# A nanobody against the stage 0 sporulation protein A homolog

The surface covered by this nanobody centred on one helix of the bacterial stage 0 sporulation protein A homolog, together with nearby loops and the edge of another helix. Isoleucine, leucine, methionine and alanine formed a hydrophobic patch there, among acidic side chains, an asparagine and lysines. Every gain, loss or lack of change described here is a computational estimate rather than a measurement, as is every structure.

Target sequence: MSKILLVEDEADLALIVADTLRGQGYEVLTADNGIDGLDKFKTCGADIVVADVMMPEMDGFTMARAIRKTSPTVPLLFLTAKSTIDDVEKGFEIGANDYLKKPFELRELIVRIKALLRRNSAGRAGDTKFAIGAYVFNVSTQILSFGGKEVELSHFESKILERLAANIGKTVDASELMLAVWQRDDLSNRNSLHGYIHKLRRALRHDPSIAIINQRGFGYMLTLRD

Starting nanobody: EVQLLESGGGEVQPGGSLRLSCAASGFTFSEYLMSWYRQAPGKQREWVSTIFKDGSAYYAESVKGRFTISRDNAKNTLYLQMSSLRAEDTAVYYCATRNKRRRRRGGRGNLYWGQGTLVTVKP

This is the structural model for those sequences.
Amino acid sequence: MSKILLVEDEADLALIVADTLRGQGYEVLTADNGIDGLDKFKTCGADIVVADVMMPEMDGFTMARAIRKTSPTVPLLFLTAKSTIDDVEKGFEIGANDYLKKPFELRELIVRIKALLRRNSAGRAGDTKFAIGAYVFNVSTQILSFGGKEVELSHFESKILERLAANIGKTVDASELMLAVWQRDDLSNRNSLHGYIHKLRRALRHDPSIAIINQRGFGYMLTLRD
Amino acid sequence: EVQLLESGGGEVQPGGSLRLSCAASGFTFSEYLMSWYRQAPGKQREWVSTIFKDGSAYYAESVKGRFTISRDNAKNTLYLQMSSLRAEDTAVYYCATRNKRRRRRGGRGNLYWGQGTLVTVKP
């Protein structure tokens, strides 16, 4: 029986979510702020943490940083009213594994919890690596390796690179990238995709055979030059 | 049973420093997290800082880098070193802890706090 730590300051939402998850067969611990959440995590542990970002006292980001100091692999899923790419990226830089924008469907929350628990237990994430020229990209760790040197990619950088590397030599549609990475294509934030591509070009710069080509009006292609 | 007695408040100029103390009794101090809260006139109580039993310390964004929480488990005393004080730090400061929940669902339990110590930062 997987144990969920639910950290949500809205009492009615916390009750509904906890009851729904218990009905799915989970053990659910609840906390109504980040201090109590962190204390329960330190004393009881959890197989996954589901937390609101905006909470009184200690916010969800601060709690997540503290959890990551001692538990680098526990899945973290944020519930957030924040919808900008910069806000969501901050959560992933801290070490969150997924997010869900409020308001959300309870069945979507359940699907995401199951997916995160499956990845953590199955070892599948640890088996997925891409060779990109002289680089090796480990999807599960988000680590890009070159000649023994390692660089950790951000969550969005990693998700974009995974899609491009899985389709090496083929154009990946820009809308498909945005949907896969940000779950939506309702985007005043499409310029953010360009920014992440720039960061990936910089990260891959030590192998001159690697190019990320902008196919204007279509998308991006990761390719190896002969 | 739980007693928390704050001291060390007073008047200070902007940019000044104060050290608050909280003498604790009625529980096993070393086994509990300890917090500081504050309440300015006409405002709600605001979290300031928490130190866990393992010594890890956390701060509200408004005080990060200026305040330092610490504890002395041998003396059952909680401290708050405040520096670079600003007018907006004027408040009654409260020492606090939460009791452990007694076989109950929901939150951790009741928040216990003392009577407070007044910090006034003059213009």

Residues are numbered sequentially along each chain, not by an antibody scheme. At the start, binder Leu33, Trp47 and Thr50 gathered around target Ile35, while binder Phe52 and Tyr58 covered target Leu38. Binder Asp54 formed a salt bridge with target Lys42, and binder Tyr37 and Arg98 engaged target Glu57. Each mutant was made from, and compared with, the best design up to that point, called the working design.

## L33Y

The L33Y mutant, altered in CDR1, was predicted to bind better and became the working design. Like the leucine, the tyrosine lay against target Ile35 and Asp39. Elsewhere, binder Phe52 reached Ile35, binder Trp47 left target Met58, and binder Arg98 switched its salt bridge from target Glu57 to Asp32. A broad ring with a polar tip may suit a spot where hydrophobic and acidic side chains meet.

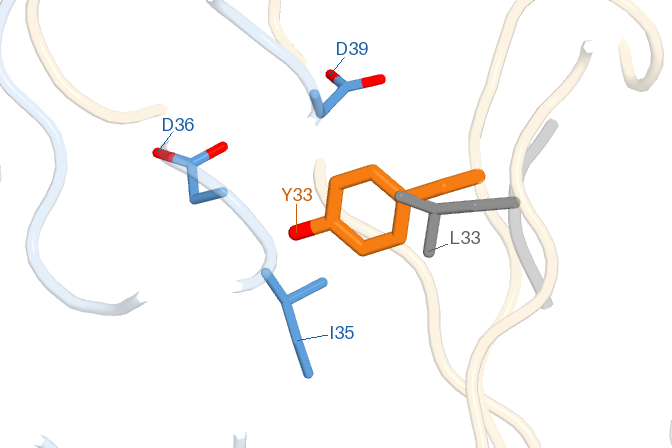
L33Y beside target Ile35, Asp36 and Asp39, with the old side chain in gray, the new one in orange and target residues in blue. Throughout, dashed lines are the polar contacts of just the one model drawn; the text counts only contacts that most of the models share.

## F52Y

Predicted binding improved with F52Y in CDR2, and the mutation was kept. The ring still rested on target Leu38, Asp39 and Lys42, but its packing against Ile35 gave way to a hydrogen bond with that residue's backbone. Tyrosine differs from phenylalanine only by a hydroxyl, so this bond was a likely source of the gain. Binder Trp47 also regained target Met58 and binder Ser56 hydrogen-bonded to Lys42, while binder Arg98 and Gly107 lost their links to target Asp32 and Lys40, respectively.

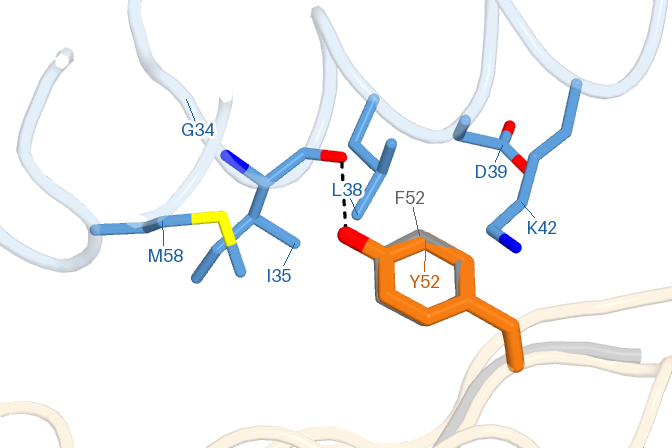
F52Y with target residues including Ile35, Leu38, Asp39 and Lys42.

## Y58G

With Y58G in CDR2, the nanobody was predicted to bind far worse, and the working design stood. Binder Tyr58 had covered target Leu38, Met58 and Ala66. The mutant could not be placed reliably on the target. Glycine has no side chain, so it presumably left this hydrophobic patch uncovered.

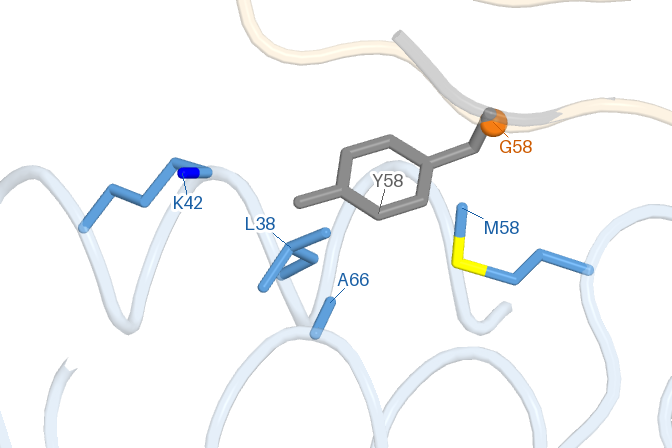
Y58G laid onto the earlier design's pose, with target Leu38, Lys42, Met58 and Ala66.

## G106S

G106S in CDR3 left predicted binding about the same and was not carried forward. Neither glycine nor serine touched the target consistently, which fits a position with little influence on the interface.

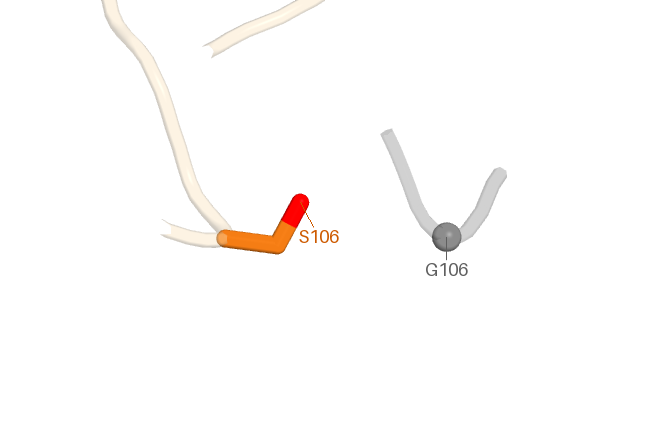
G106S with the old binder laid onto the new pose and no target residue close enough to draw.

## Y33S

The CDR1 mutant Y33S was predicted to bind far worse and was discarded. Tyrosine had leaned on target Ile35 and Asp39, whereas serine found no lasting contact. The nanobody shifted, and its Arg98 paired with target Glu57. Serine retains a hydroxyl, so the loss suggested that the ring's bulk and reach mattered.

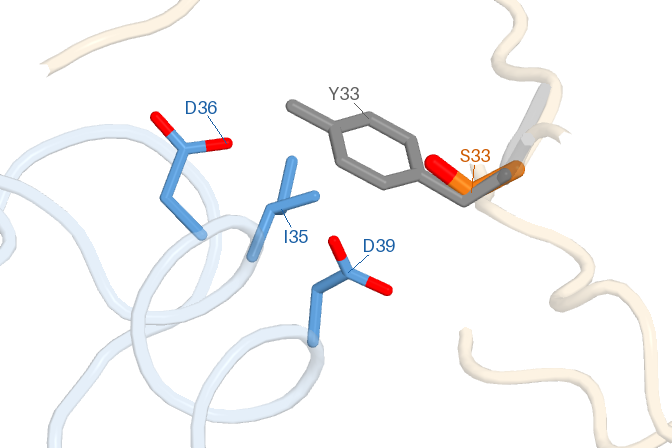
Y33S beside target Ile35, Asp36 and Asp39.

## T50L

Far worse binding was predicted for T50L in CDR2, so threonine stayed. Binder Thr50 had touched target Ile35, and the leucine mutant gave no dependable arrangement of the complex. Leucine is ordinarily a good partner for isoleucine, but this site may have had no room for a longer side chain.

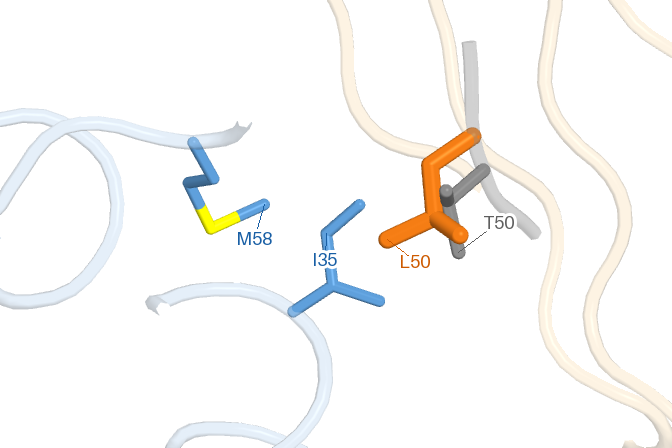
T50L with target Ile35 and Met58.

## L111Y

L111Y in CDR3 was predicted to bind better, and it joined L33Y/F52Y in the working design. Leucine had made no persistent contact, but tyrosine hydrogen-bonded to target Asn33. Binder Tyr33 also gained contact with target Asp36, binder Tyr52 with target Ile35, and binder Arg98 formed a salt bridge with target Asp32. The longer, polar-tipped side chain may have both extended the interface and settled it.

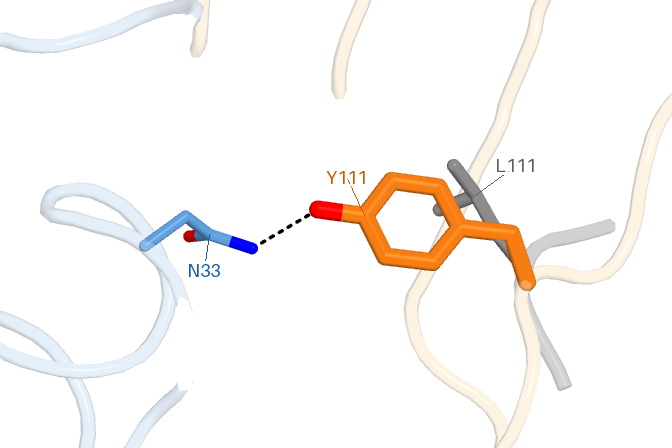
L111Y next to target Asn33.

## R108D

Reversing a CDR3 charge with R108D made no appreciable difference to predicted binding, and arginine was retained. Binder Arg108 had lain against target Asp32 in a salt bridge, while aspartate made no stable contact. The bridge from binder Arg98 to target Asp36 disappeared too. These losses did not explain the neutral result, although salt bridges exposed to water often contribute little.

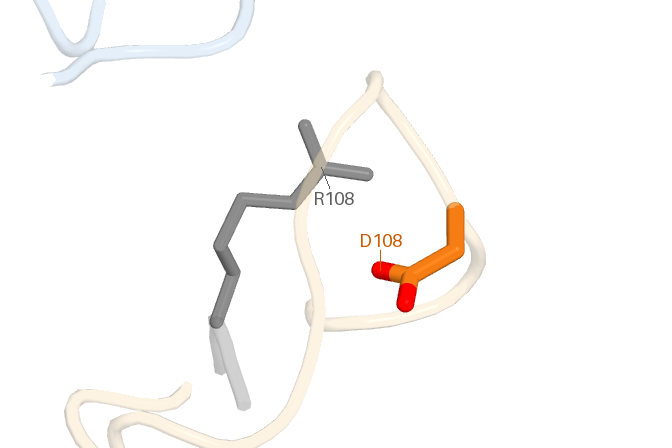
R108D with the old binder laid onto the new pose and no target residue near enough to show.

## Y52E

The Y52E mutant was predicted to bind far worse and was dropped. In CDR2, Tyr52 had spanned target Ile35, Leu38, Asp39 and Lys42 while hydrogen-bonding to the Ile35 backbone. With glutamate, no trustworthy complex emerged. Losing the ring probably hurt, and a negative charge near Asp39 may have added to the cost.

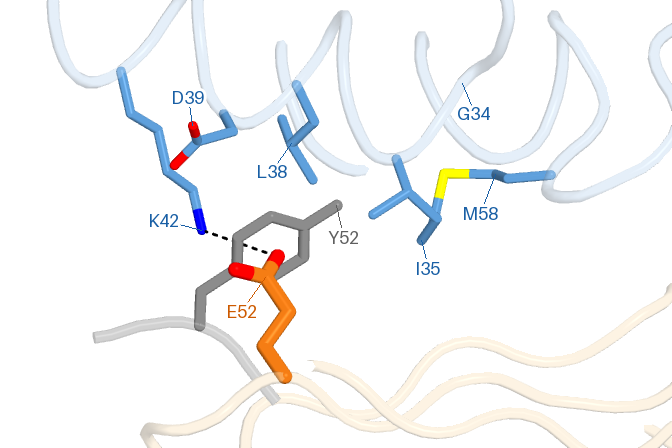
Y52E among target residues including Ile35, Leu38, Asp39 and Lys42.

## Y52R

Y52R, with the opposite charge at the same position, was also predicted to bind far worse and was not kept. Its placement on the target was uncertain. Arginine could in principle pair with target Asp39, so the poor showing of both charges suggested that tyrosine's packing and backbone bond counted for more than charge.

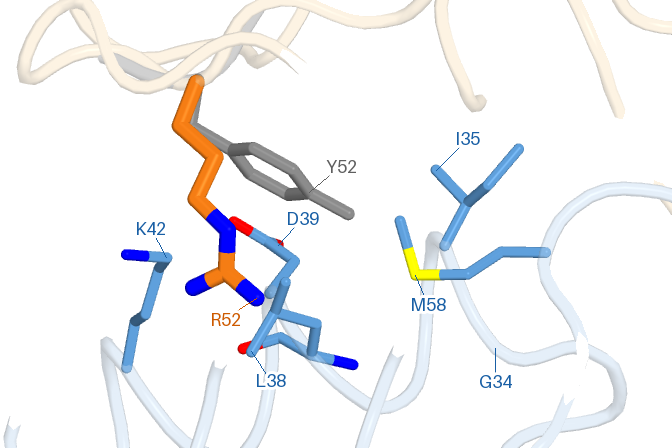
Y52R laid onto the earlier design's pose, near target Ile35, Leu38, Asp39 and Lys42.

## D54W

D54W in CDR2 was predicted to bind worse, leaving the working design unchanged. Tryptophan traded the salt bridge with target Lys42 for packing against Leu38 and Lys42. Binder Tyr52 lost its own contact with that lysine, while binder Tyr37 gained a hydrogen bond to target Glu57. The added hydrophobic surface apparently did not repay the lost charge pair and the disturbance to its neighbour.

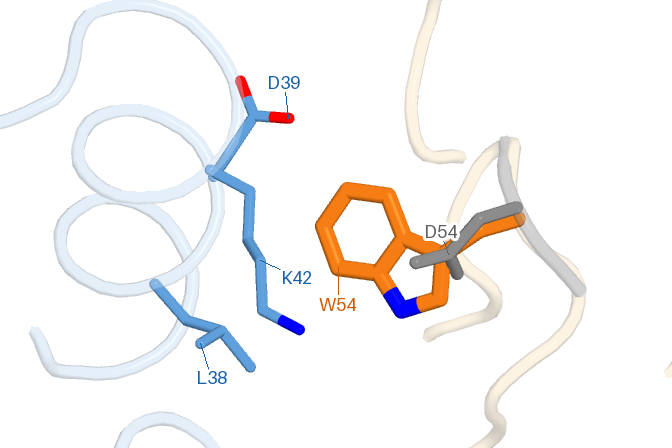
D54W with target Leu38, Asp39 and Lys42.

## Y52F

Restoring phenylalanine with Y52F gave a mutant predicted to bind worse, so tyrosine remained. The ring still touched target Ile35, Leu38, Asp39 and Lys42, but the hydrogen bond to the Ile35 backbone was gone. This comparison isolated the hydroxyl and supported the earlier reading of F52Y.

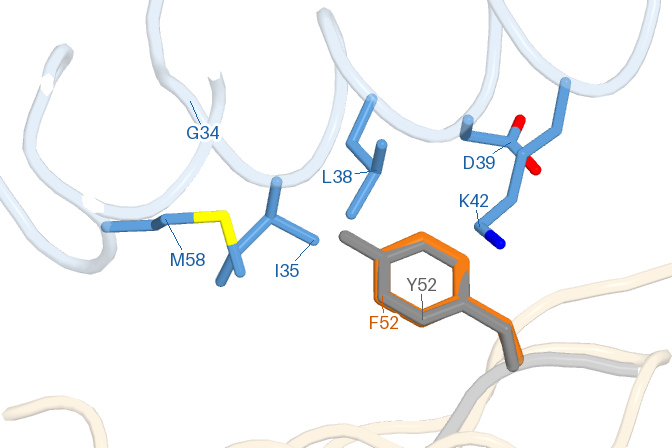
Y52F against target residues including Ile35, Leu38, Asp39 and Lys42.

## Y33W

Worse binding was predicted for Y33W in CDR1, and it was set aside. Tryptophan kept the packing against target Ile35 and Asp39 and hydrogen-bonded to Asp36, which tyrosine had simply touched. Binder Tyr37 gained a hydrogen bond to target Glu57, but binder Thr50 lost contact with Ile35. The larger ring may have loosened the fit around that isoleucine enough to outweigh the new bonds.

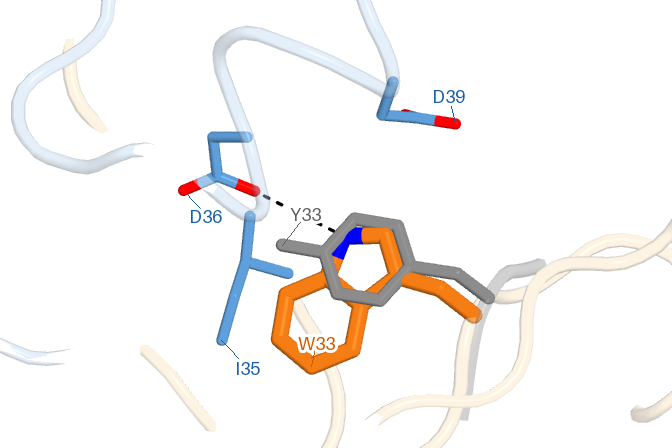
Y33W beside target Ile35, Asp36 and Asp39.

## Y52W

The CDR2 mutant Y52W was predicted to bind far worse and was not adopted. Tryptophan touched the same target residues as tyrosine, plus Met58, but hydrogen-bonded to Asp39 instead of the Ile35 backbone. Binder Tyr33 also lost target Asp36. Phenylalanine lacked the backbone bond too and suffered less, so the extra bulk may have imposed a further cost.

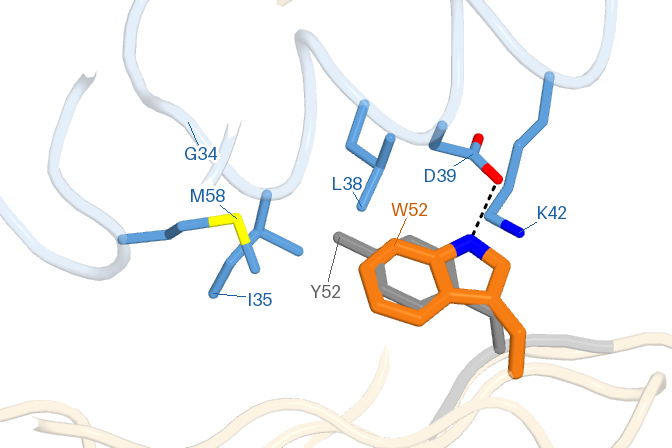
Y52W with target residues including Ile35, Leu38, Asp39, Lys42 and Met58.

## S56R

With S56R in CDR2, predicted binding was far worse, and serine was retained. Binder Ser56 only grazed target Lys42 in the working design, and the mutant had no reliable bound position. So slight a contact did not explain the loss, but a long, positive side chain might have crowded the interface or repelled the lysine.

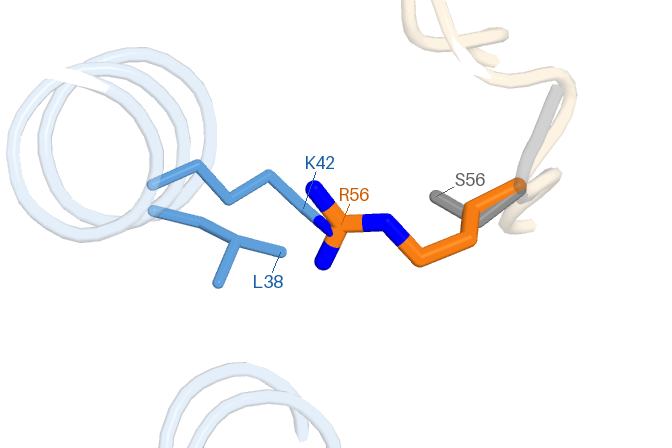
S56R laid onto the earlier design's pose, with target Leu38 and Lys42.

## Y33G

Y33G in CDR1 was predicted to bind far worse and was rejected. It removed the ring that had covered target Ile35, Asp36 and Asp39, and the complex could no longer be modelled with confidence. As with serine, lost packing was the likely cause.

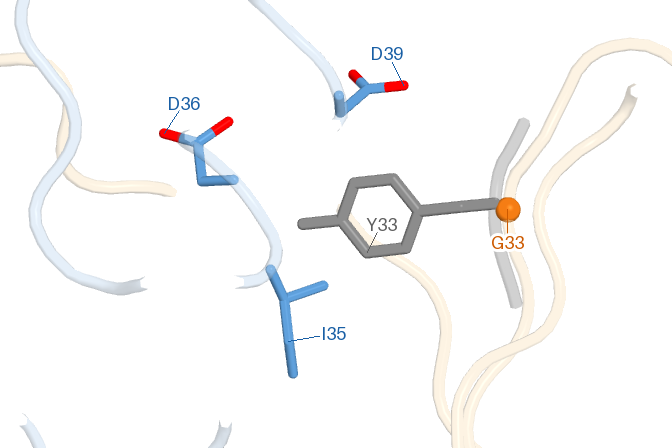
Y33G beside target Ile35, Asp36 and Asp39.

## The final design: L33Y/F52Y/L111Y

The best design overall carried L33Y/F52Y/L111Y. It was predicted to bind far better than the starting nanobody, although its modelled interface was only moderately confident.

Final nanobody: EVQLLESGGGEVQPGGSLRLSCAASGFTFSEYYMSWYRQAPGKQREWVSTIYKDGSAYYAESVKGRFTISRDNAKNTLYLQMSSLRAEDTAVYYCATRNKRRRRRGGRGNYYWGQGTLVTVKP

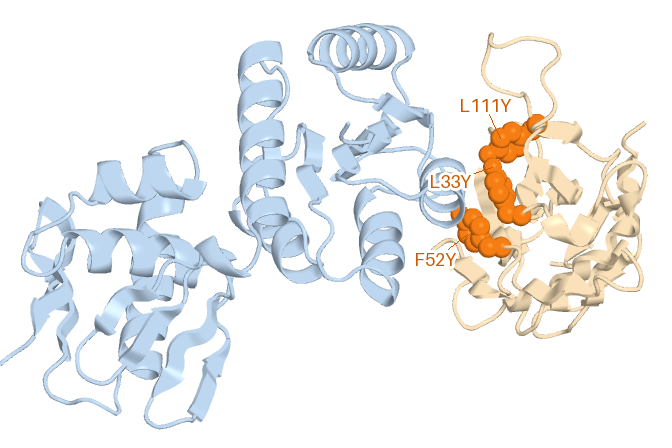
The whole final complex, with the target in pale blue, the binder in pale orange and the side chains that differ from the start as orange spheres.

## What this target wants from a binder

The predictions favored tyrosines along the target helix from Ile35 to Lys42. At binder position 52, tyrosine combined broad packing with a hydrogen bond to the Ile35 backbone. At position 33, it covered target Ile35, Asp36 and Asp39 and outperformed both smaller and larger residues. Binder Tyr58 covered the hydrophobic patch of target Leu38, Met58 and Ala66, and binder Tyr111 reached target Asn33.

Around these rings, the predictions favored keeping binder Thr50 and Ser56 small and Asp54 acidic opposite target Lys42, though each was compared with only one alternative. Framework Tyr37 and Trp47 also met the target but were never varied, and the mutations at binder positions 106 and 108 mattered little.

The predictions argued against stripping the rings from binder positions 33 and 58, placing a charge at 52, using tryptophan at 33, 52 or 54, and introducing leucine at 50 or arginine at 56.